Engineer: Which surface does this 70-residue minibinder cover on its target, a bacterial putative ATP-dependent zinc protease domain-containing protein?

The target sequence is: MKQPQQTTLSSATVVGWREWLSLPALGIERIKAKVDTGARTSAIHAFEVEPFQKQNAQWVRFALHPNQDDTETVIWCEAEVIDERNVTDSGGHTEKRFVILTEVKMGPLTWPIEVTLTNRDNMLFRMLLGRTAMTAGHIIVNPSMSFLTDESQGPHNDTQPTNEILDGESE

The starting binder is: MRVYQWEDENGQPYQIPAGEESPEFARRLRRFAERLTASDLSPSERFYALFRFYARLLREARAEEKARNQ

Structure prediction before any mutation:
Amino acid sequence: MKQPQQTTLSSATVVGWREWLSLPALGIERIKAKVDTGARTSAIHAFEVEPFQKQNAQWVRFALHPNQDDTETVIWCEAEVIDERNVTDSGGHTEKRFVILTEVKMGPLTWPIEVTLTNRDNMLFRMLLGRTAMTAGHIIVNPSMSFLTDESQGPHNDTQPTNEILDGESE
Amino acid sequence: MRVYQWEDENGQPYQIPAGEESPEFARRLRRFAERLTASDLSPSERFYALFRFYARLLREARAEEKARNQ
């Protein structure tokens, strides 16, 4: 008999300010995400966003580019909508965005996260991982490191100057 | 912060946050998780069921927030 476990003050997983992760329910095996403590809710760049009804619930169909350097590869996704939010950008423009629930896998851990679908294209990051996702995953960010959960490449120390002038840290 | 820690069908951990919503949200989630523990469902079926139930609770919570703010 499997017993649920309550985590109280569990140890946190330290991650870098950017990580590779997967979104299995969306069919995304690998996407680069910025770990963004300035954002409450996670976001992913999506286009061709169309709501529809399925099984007495609102769903959304959308497309995304999973690879940062590739605008030809398109993955079509469907997800259940849990919220619609008005988002006002720095220019004062307000738009309605859908919030979906999906799962994220980062290293050995998988958990549900809310993700806002945004039409804002970020040249360096298709996805931002926000505070609600960090809290749910018990994540603490080391701003000097990258890809701490990626076993294929190992940790990167980002305290040394590099040729990453156009890094997504502009936000 | 309260989370429920489960395992998927591959033995990998997953967590469901419960402590950042209302007390009623947390109670409903706990009761459902307890029913899943007592069920004959496989680990992946339990994960899917819990995920869908969590989504429903979130939709209800967000709808209630909007109704109170109008």

Analyst: It covers two strand edges and the sheet face beside them. The binder's first strand pairs with target Gln5 and Thr7, and its second with target Thr110. Its second helix lies across target Ile82, Leu101 and Pro112, a hydrophobic patch bordered by acidic Glu80, Asp83 and Glu114. All structures and binding outcomes here are computed, and none is measured.

Engineer: Taking the best binder so far as the baseline, what does p.Gln15Ile/p.Leu58Glu do?

Analyst: It is predicted to be damaging. Binder Gln15 pairs with target Thr110, and binder Leu58 rests against target Ile82, Leu101 and Glu114. The variant has no reliable pose. Glutamate may suit that greasy, acid-edged patch poorly, but neither mutation is isolated.

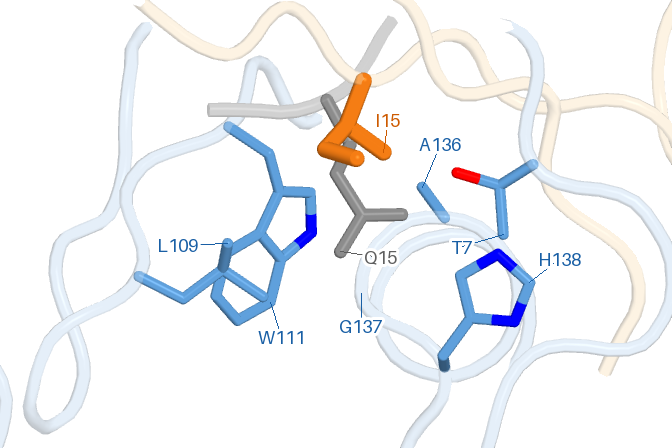
Mutation p.Gln15Ile is overlaid on the baseline pose, with the old side chain gray, the new one orange, and target residues including Leu109 and Trp111 blue. Throughout, dashed lines are the polar contacts of just the one model drawn; the description keeps to bonds found in a majority of the models.

Engineer: What about p.Glu7Trp/p.Gln12Phe?

Analyst: Predicted affinity is lower. Binder Glu7 touches and hydrogen-bonds to target Lys2, while binder Gln12 has no consistent partner. Where the two rings would settle is uncertain.

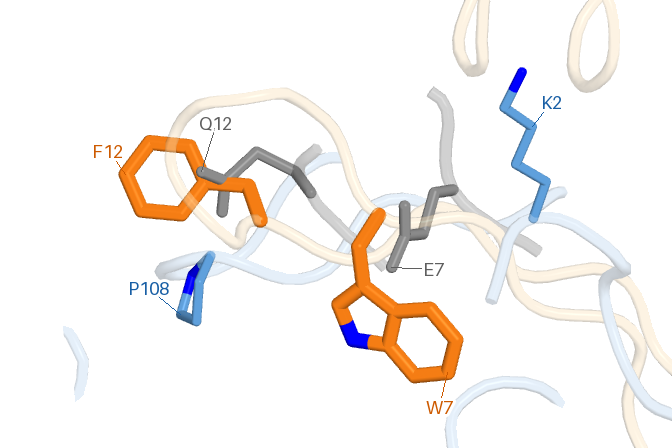
Mutations p.Glu7Trp/p.Gln12Phe appear with target Lys2 and Pro108.

Engineer: And p.Val3Gly, in the first strand?

Analyst: That is expected to reduce affinity. Binder Val3 pairs backbone to backbone with target Thr7. The new contacts are unresolved, but flexible glycine may loosen a strand that valine favors.

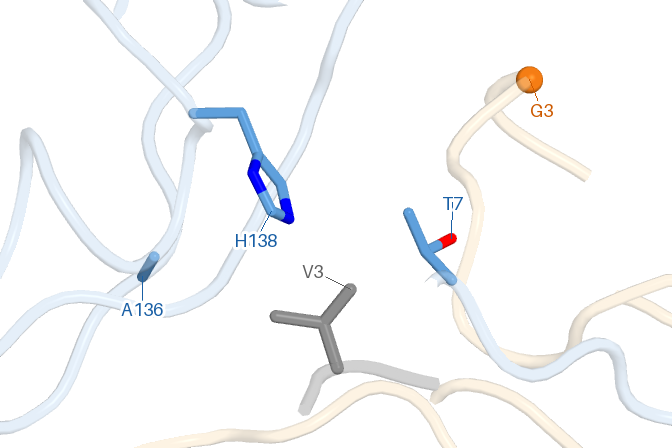
Mutation p.Val3Gly is overlaid near target Thr7, Ala136 and His138.

Engineer: How does p.Ala55Met fare in the second helix?

Analyst: It is predicted to be damaging. Binder Ala55 only grazes target Glu80, Ile82 and Leu101. Methionine may be too large for the gap, though no dependable pose confirms it.

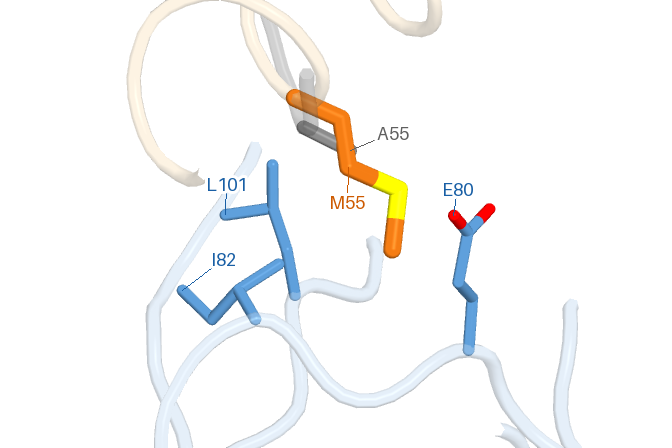
Mutation p.Ala55Met is shown with target Glu80, Ile82 and Leu101.

Engineer: Farther along that helix, what of p.Arg62Tyr?

Analyst: Predicted affinity is lower. Binder Arg62 lies against target Asp83 and forms a salt bridge with target Glu114, despite the target's nearby Arg85. Tyrosine cannot be placed confidently, but it lacks the charge for that bridge, a plausible cost.

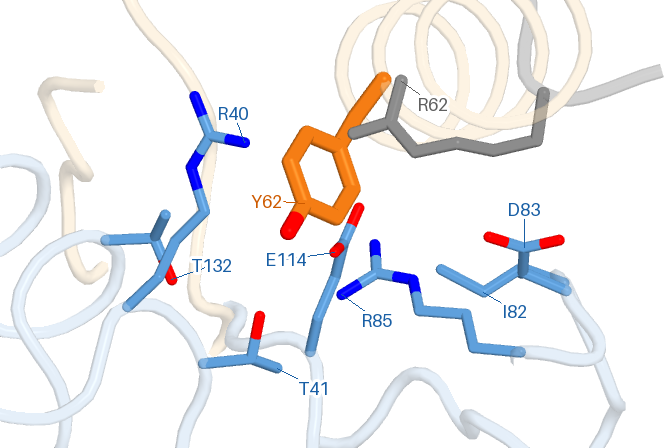
Mutation p.Arg62Tyr is overlaid near target Asp83, Arg85 and Glu114.

Engineer: What happens with p.Tyr48Arg?

Analyst: It is predicted to be advantageous and joins the baseline. Neither residue at this helix position holds a target contact. Elsewhere, binder Tyr14 gains target Glu103, while binder Pro13, Phe47 and Phe51 lose target Leu109, Glu103 and Thr102, respectively. These shifts do not clearly explain the gain.

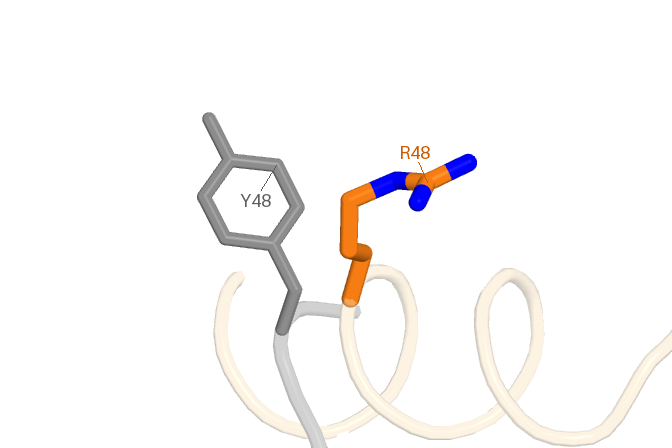
Mutation p.Tyr48Arg is shown with no target residue close enough to draw.

Engineer: How does the round with p.Tyr4Asn/p.Gln15Thr go?

Analyst: The pair is expected to reduce affinity. Binder Tyr4 leans on target Gln6, and binder Gln15 hydrogen-bonds to the backbones of target Thr110 and Ala136. Shorter side chains might not reach as well, but the variant's placement is uncertain.

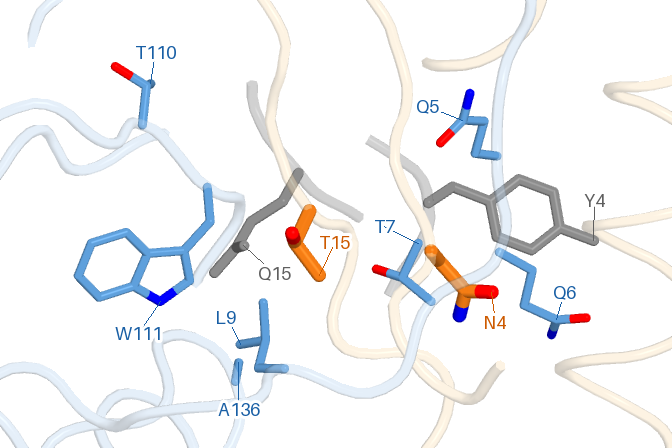
Mutations p.Tyr4Asn/p.Gln15Thr are overlaid near target Gln6, Thr110 and Ala136.

Engineer: And p.Val3Glu/p.Tyr54Phe?

Analyst: Predicted affinity is far lower. In this baseline, binder Val3 also touches target Leu9, and binder Tyr54 covers target Leu101 and Pro112. One mutation adds charge beside a leucine and the other removes a hydroxyl, but no trustworthy pose shows which matters.

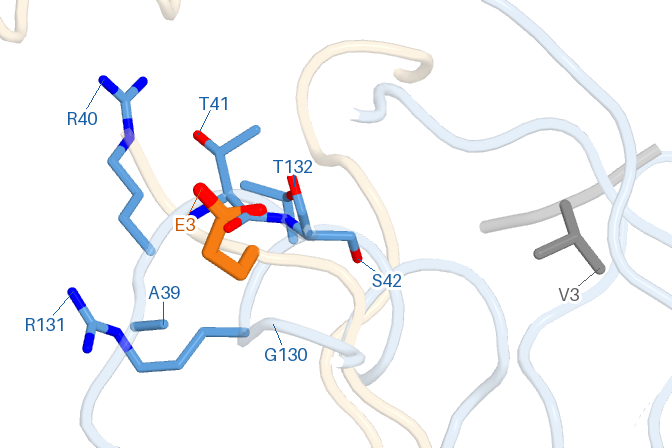
Mutation p.Val3Glu is overlaid on the baseline pose, with target Arg40, Thr41 and Arg131 drawn.

Engineer: What does p.Arg62Lys do?

Analyst: It is predicted to be damaging, and the pose is unresolved. Lysine keeps the charge, so arginine's reach and broad, hydrogen-bonding guanidinium group may be what suits target Asp83 and Glu114.

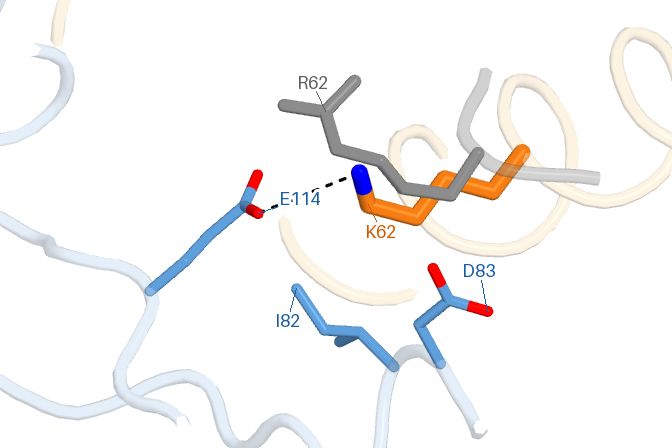
Mutation p.Arg62Lys appears with target Ile82, Asp83 and Glu114.

Engineer: And p.Tyr4Asn/p.Arg62Gln together?

Analyst: They are expected to reduce affinity sharply. They remove the ring against target Gln6 and the charge paired with target Glu114. No reliable pose emerges, and both losses may contribute.

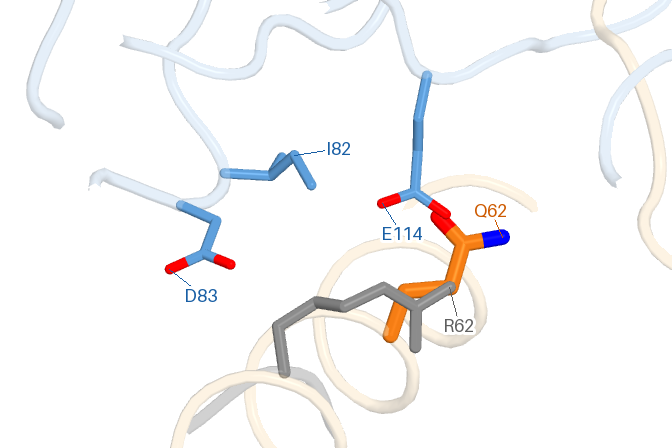
Mutation p.Arg62Gln is overlaid near target Ile82, Asp83 and Glu114.

Engineer: In the second strand, what about p.Pro13Ala?

Analyst: Predicted affinity is higher, so it is carried forward. Proline only brushes the target here, whereas alanine makes backbone hydrogen bonds with target Pro108 and Thr110. Restoring the amide hydrogen that proline lacks probably improves strand pairing. Binder Gln12 also gains target Lys105 and Pro108, although binder Tyr14 loses some packing.

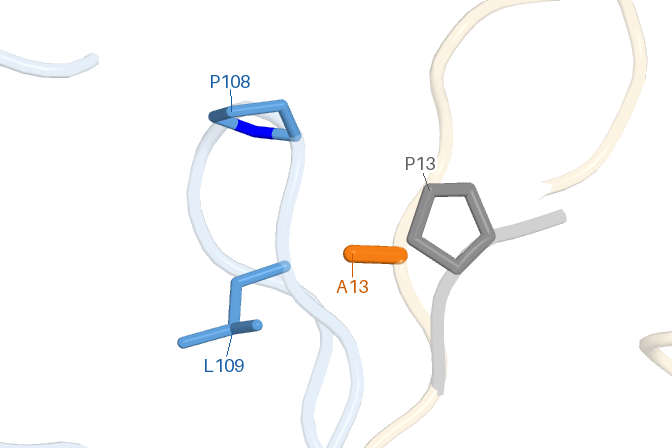
Mutation p.Pro13Ala is shown with target Pro108 and Leu109.

Engineer: From there, what does p.Ala13Ile/p.Arg59Lys give?

Analyst: It is expected to enhance affinity, and both mutations stay. Binder Ile13 keeps the backbone bonds and adds packing against target Leu109. Binder Lys59, like the arginine, bridges to target Glu80 and touches target Ile82. Strand-favoring isoleucine is a plausible contributor, but it is not isolated, and other contacts shift too.

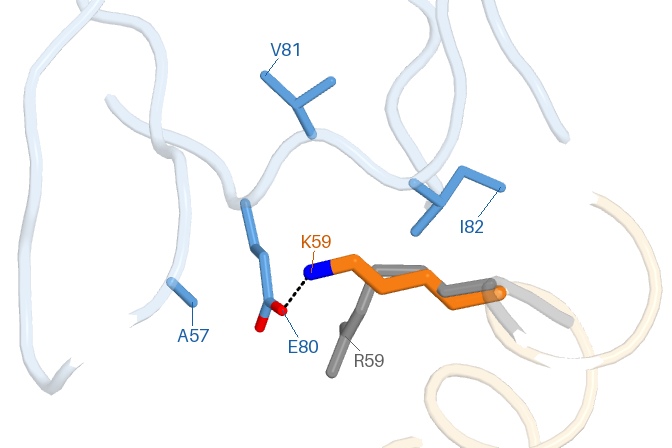
Mutation p.Arg59Lys appears with target Glu80 and Ile82.

Engineer: How about p.Ile13Tyr/p.Phe51Val?

Analyst: That is predicted to be damaging. Binder Tyr13 keeps the strand pairing, but its neighbor Gln12 loses contacts. Binder Phe51 spans target Leu101, Thr102, Glu103 and Pro112, while valine reaches only the last. Either loss could be responsible.

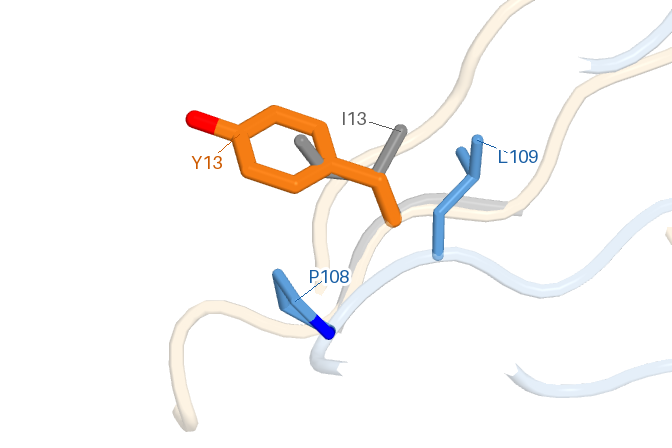
Mutation p.Ile13Tyr is shown with target Pro108 and Leu109.

Engineer: What comes of p.Gln15Arg/p.Lys66Arg?

Analyst: The pair is predicted to be advantageous and enters the baseline. Binder Arg15 retains target Leu109 and Thr110, adds target Leu9, and hydrogen-bonds to the target backbone at Gly137 instead of Ala136. Binder Arg66 keeps the salt bridge to target Asp83 but loses a hydrogen bond to target Glu84. The longer reach at position 15 may help, though the two effects are not separated.

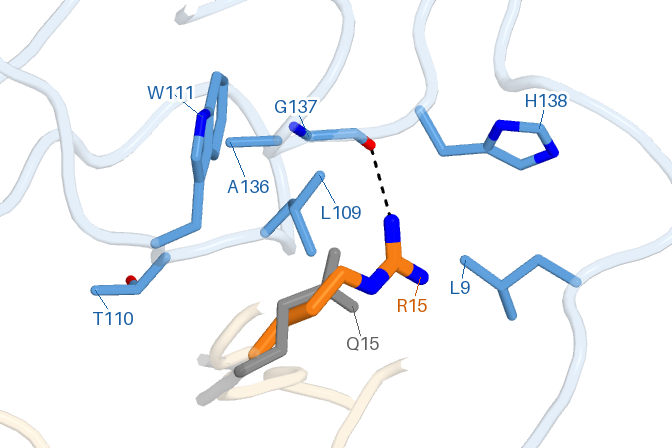
Mutation p.Gln15Arg appears with target Leu9, Leu109 and Gly137.

Engineer: And p.Phe47Val, in the second helix?

Analyst: Predicted affinity is much lower. Binder Phe47 now sits against target Glu103, Thr110 and Trp111, and valine trades them all for target Met1. The large ring probably anchors the helix to the sheet.

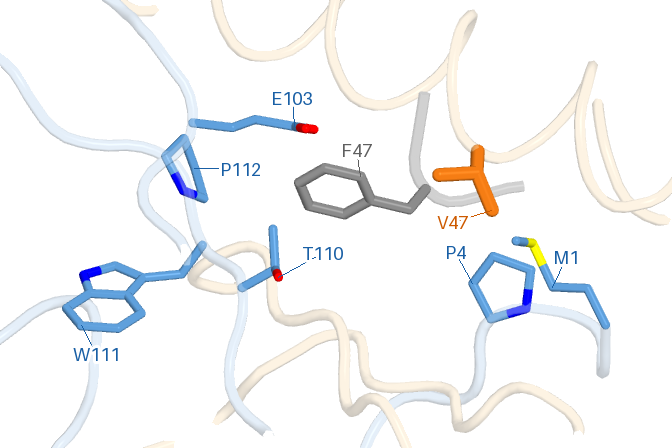
Mutation p.Phe47Val is shown with target Met1, Glu103, Thr110 and Trp111.

Engineer: What does the round with p.Ala18Tyr/p.Arg46Tyr show?

Analyst: It is expected to reduce affinity. The original residues hardly reach the target, whereas binder Tyr18, in a loop, meets target Gln6, and binder Tyr46 meets target Pro4. The added contacts leave the decline unexplained.

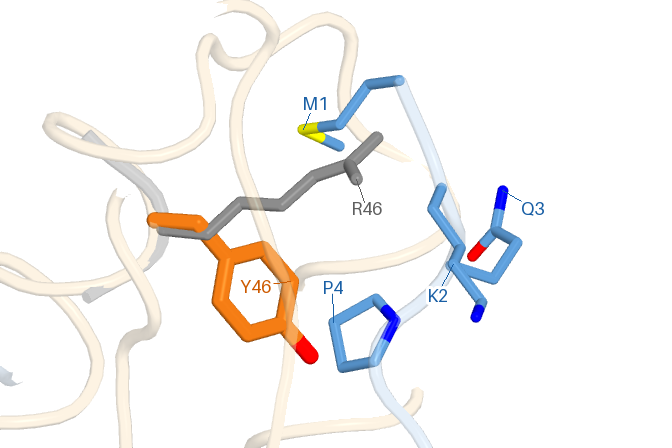
Mutation p.Arg46Tyr appears with target Lys2, Gln3 and Pro4.

Engineer: What about p.Arg15Trp?

Analyst: It is predicted to be damaging. Tryptophan keeps the strand pairing and leucine contacts and adds packing against target Gly137 and His138, but loses the hydrogen bond to Gly137. That bond, or arginine's charge, may be worth more than the extra surface.

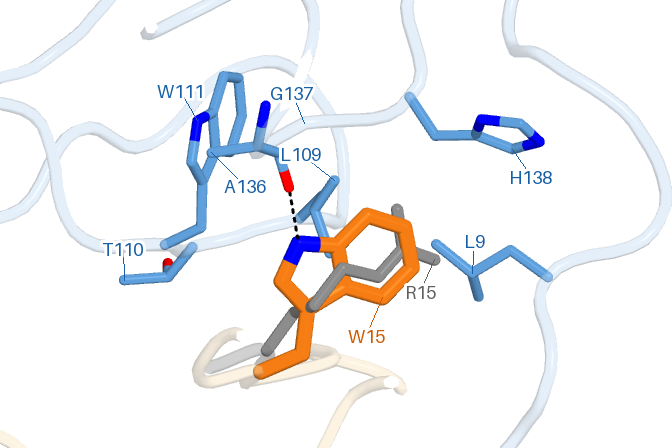
Mutation p.Arg15Trp is shown with target Leu9, Leu109, Gly137 and His138.

Engineer: And p.Val3Glu/p.Thr37Ile?

Analyst: The pair is predicted to be tolerated, with affinity about unchanged, so the baseline stands. Binder Glu3 exchanges target Thr7 and Leu9 for a hydrogen bond to target His138. In the binder's first helix, Thr37 rests on target Gln3 and Pro4, while isoleucine only skims Gln3. This hints that p.Tyr54Phe matters in the earlier large drop, although the baselines differ.

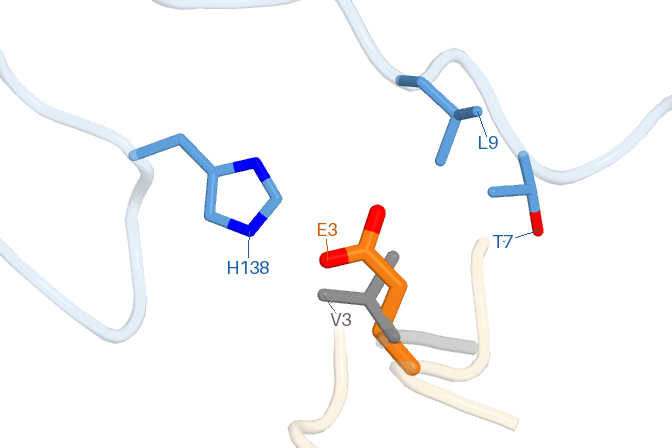
Mutation p.Val3Glu appears with target Thr7, Leu9 and His138.

Engineer: Which design comes out best overall?

Analyst: The one carrying p.Pro13Ile/p.Gln15Arg/p.Tyr48Arg/p.Arg59Lys/p.Lys66Arg. Its predicted affinity is far higher than the starting binder's, and its interface is modelled with confidence.

Its sequence is: MRVYQWEDENGQIYRIPAGEESPEFARRLRRFAERLTASDLSPSERFRALFRFYARLLKEARAEERARNQ

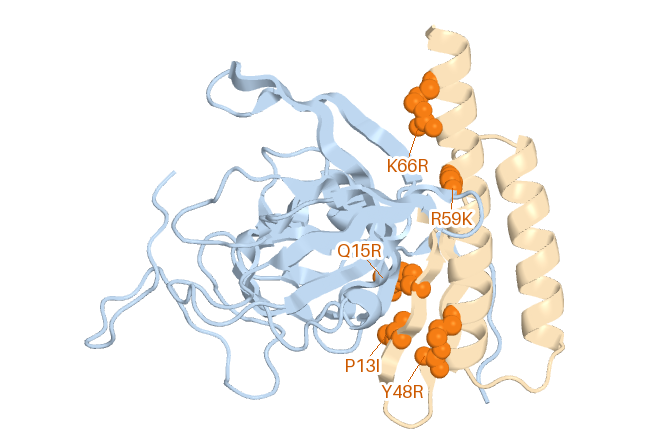
The whole final complex shows the target in pale blue and the binder in pale orange, with side chains that differ from the start as orange spheres.

Engineer: So what does this target want from a binder?

Analyst: The predictions favor good backbone pairing along both strand edges. Binder position 13 does better with a free amide hydrogen, and isoleucine there also covers target Leu109. Valine is preferred to glycine at binder position 3, and arginine to tryptophan at 15, where it both packs and reaches the target backbone.

On the helix, they favor large hydrophobic side chains over the sheet, most clearly binder Phe47, with Phe51, Tyr54 and Leu58 supported only by paired mutations. Positive residues at binder positions 59, 62 and 66 meet the acidic border, with arginine specifically preferred at 62. Binder Arg48 is favored too, without an evident contact.

They argue against shrinking the ring at binder position 47, crowding Ala55 with methionine, or adding aromatic residues simply to touch more of the target.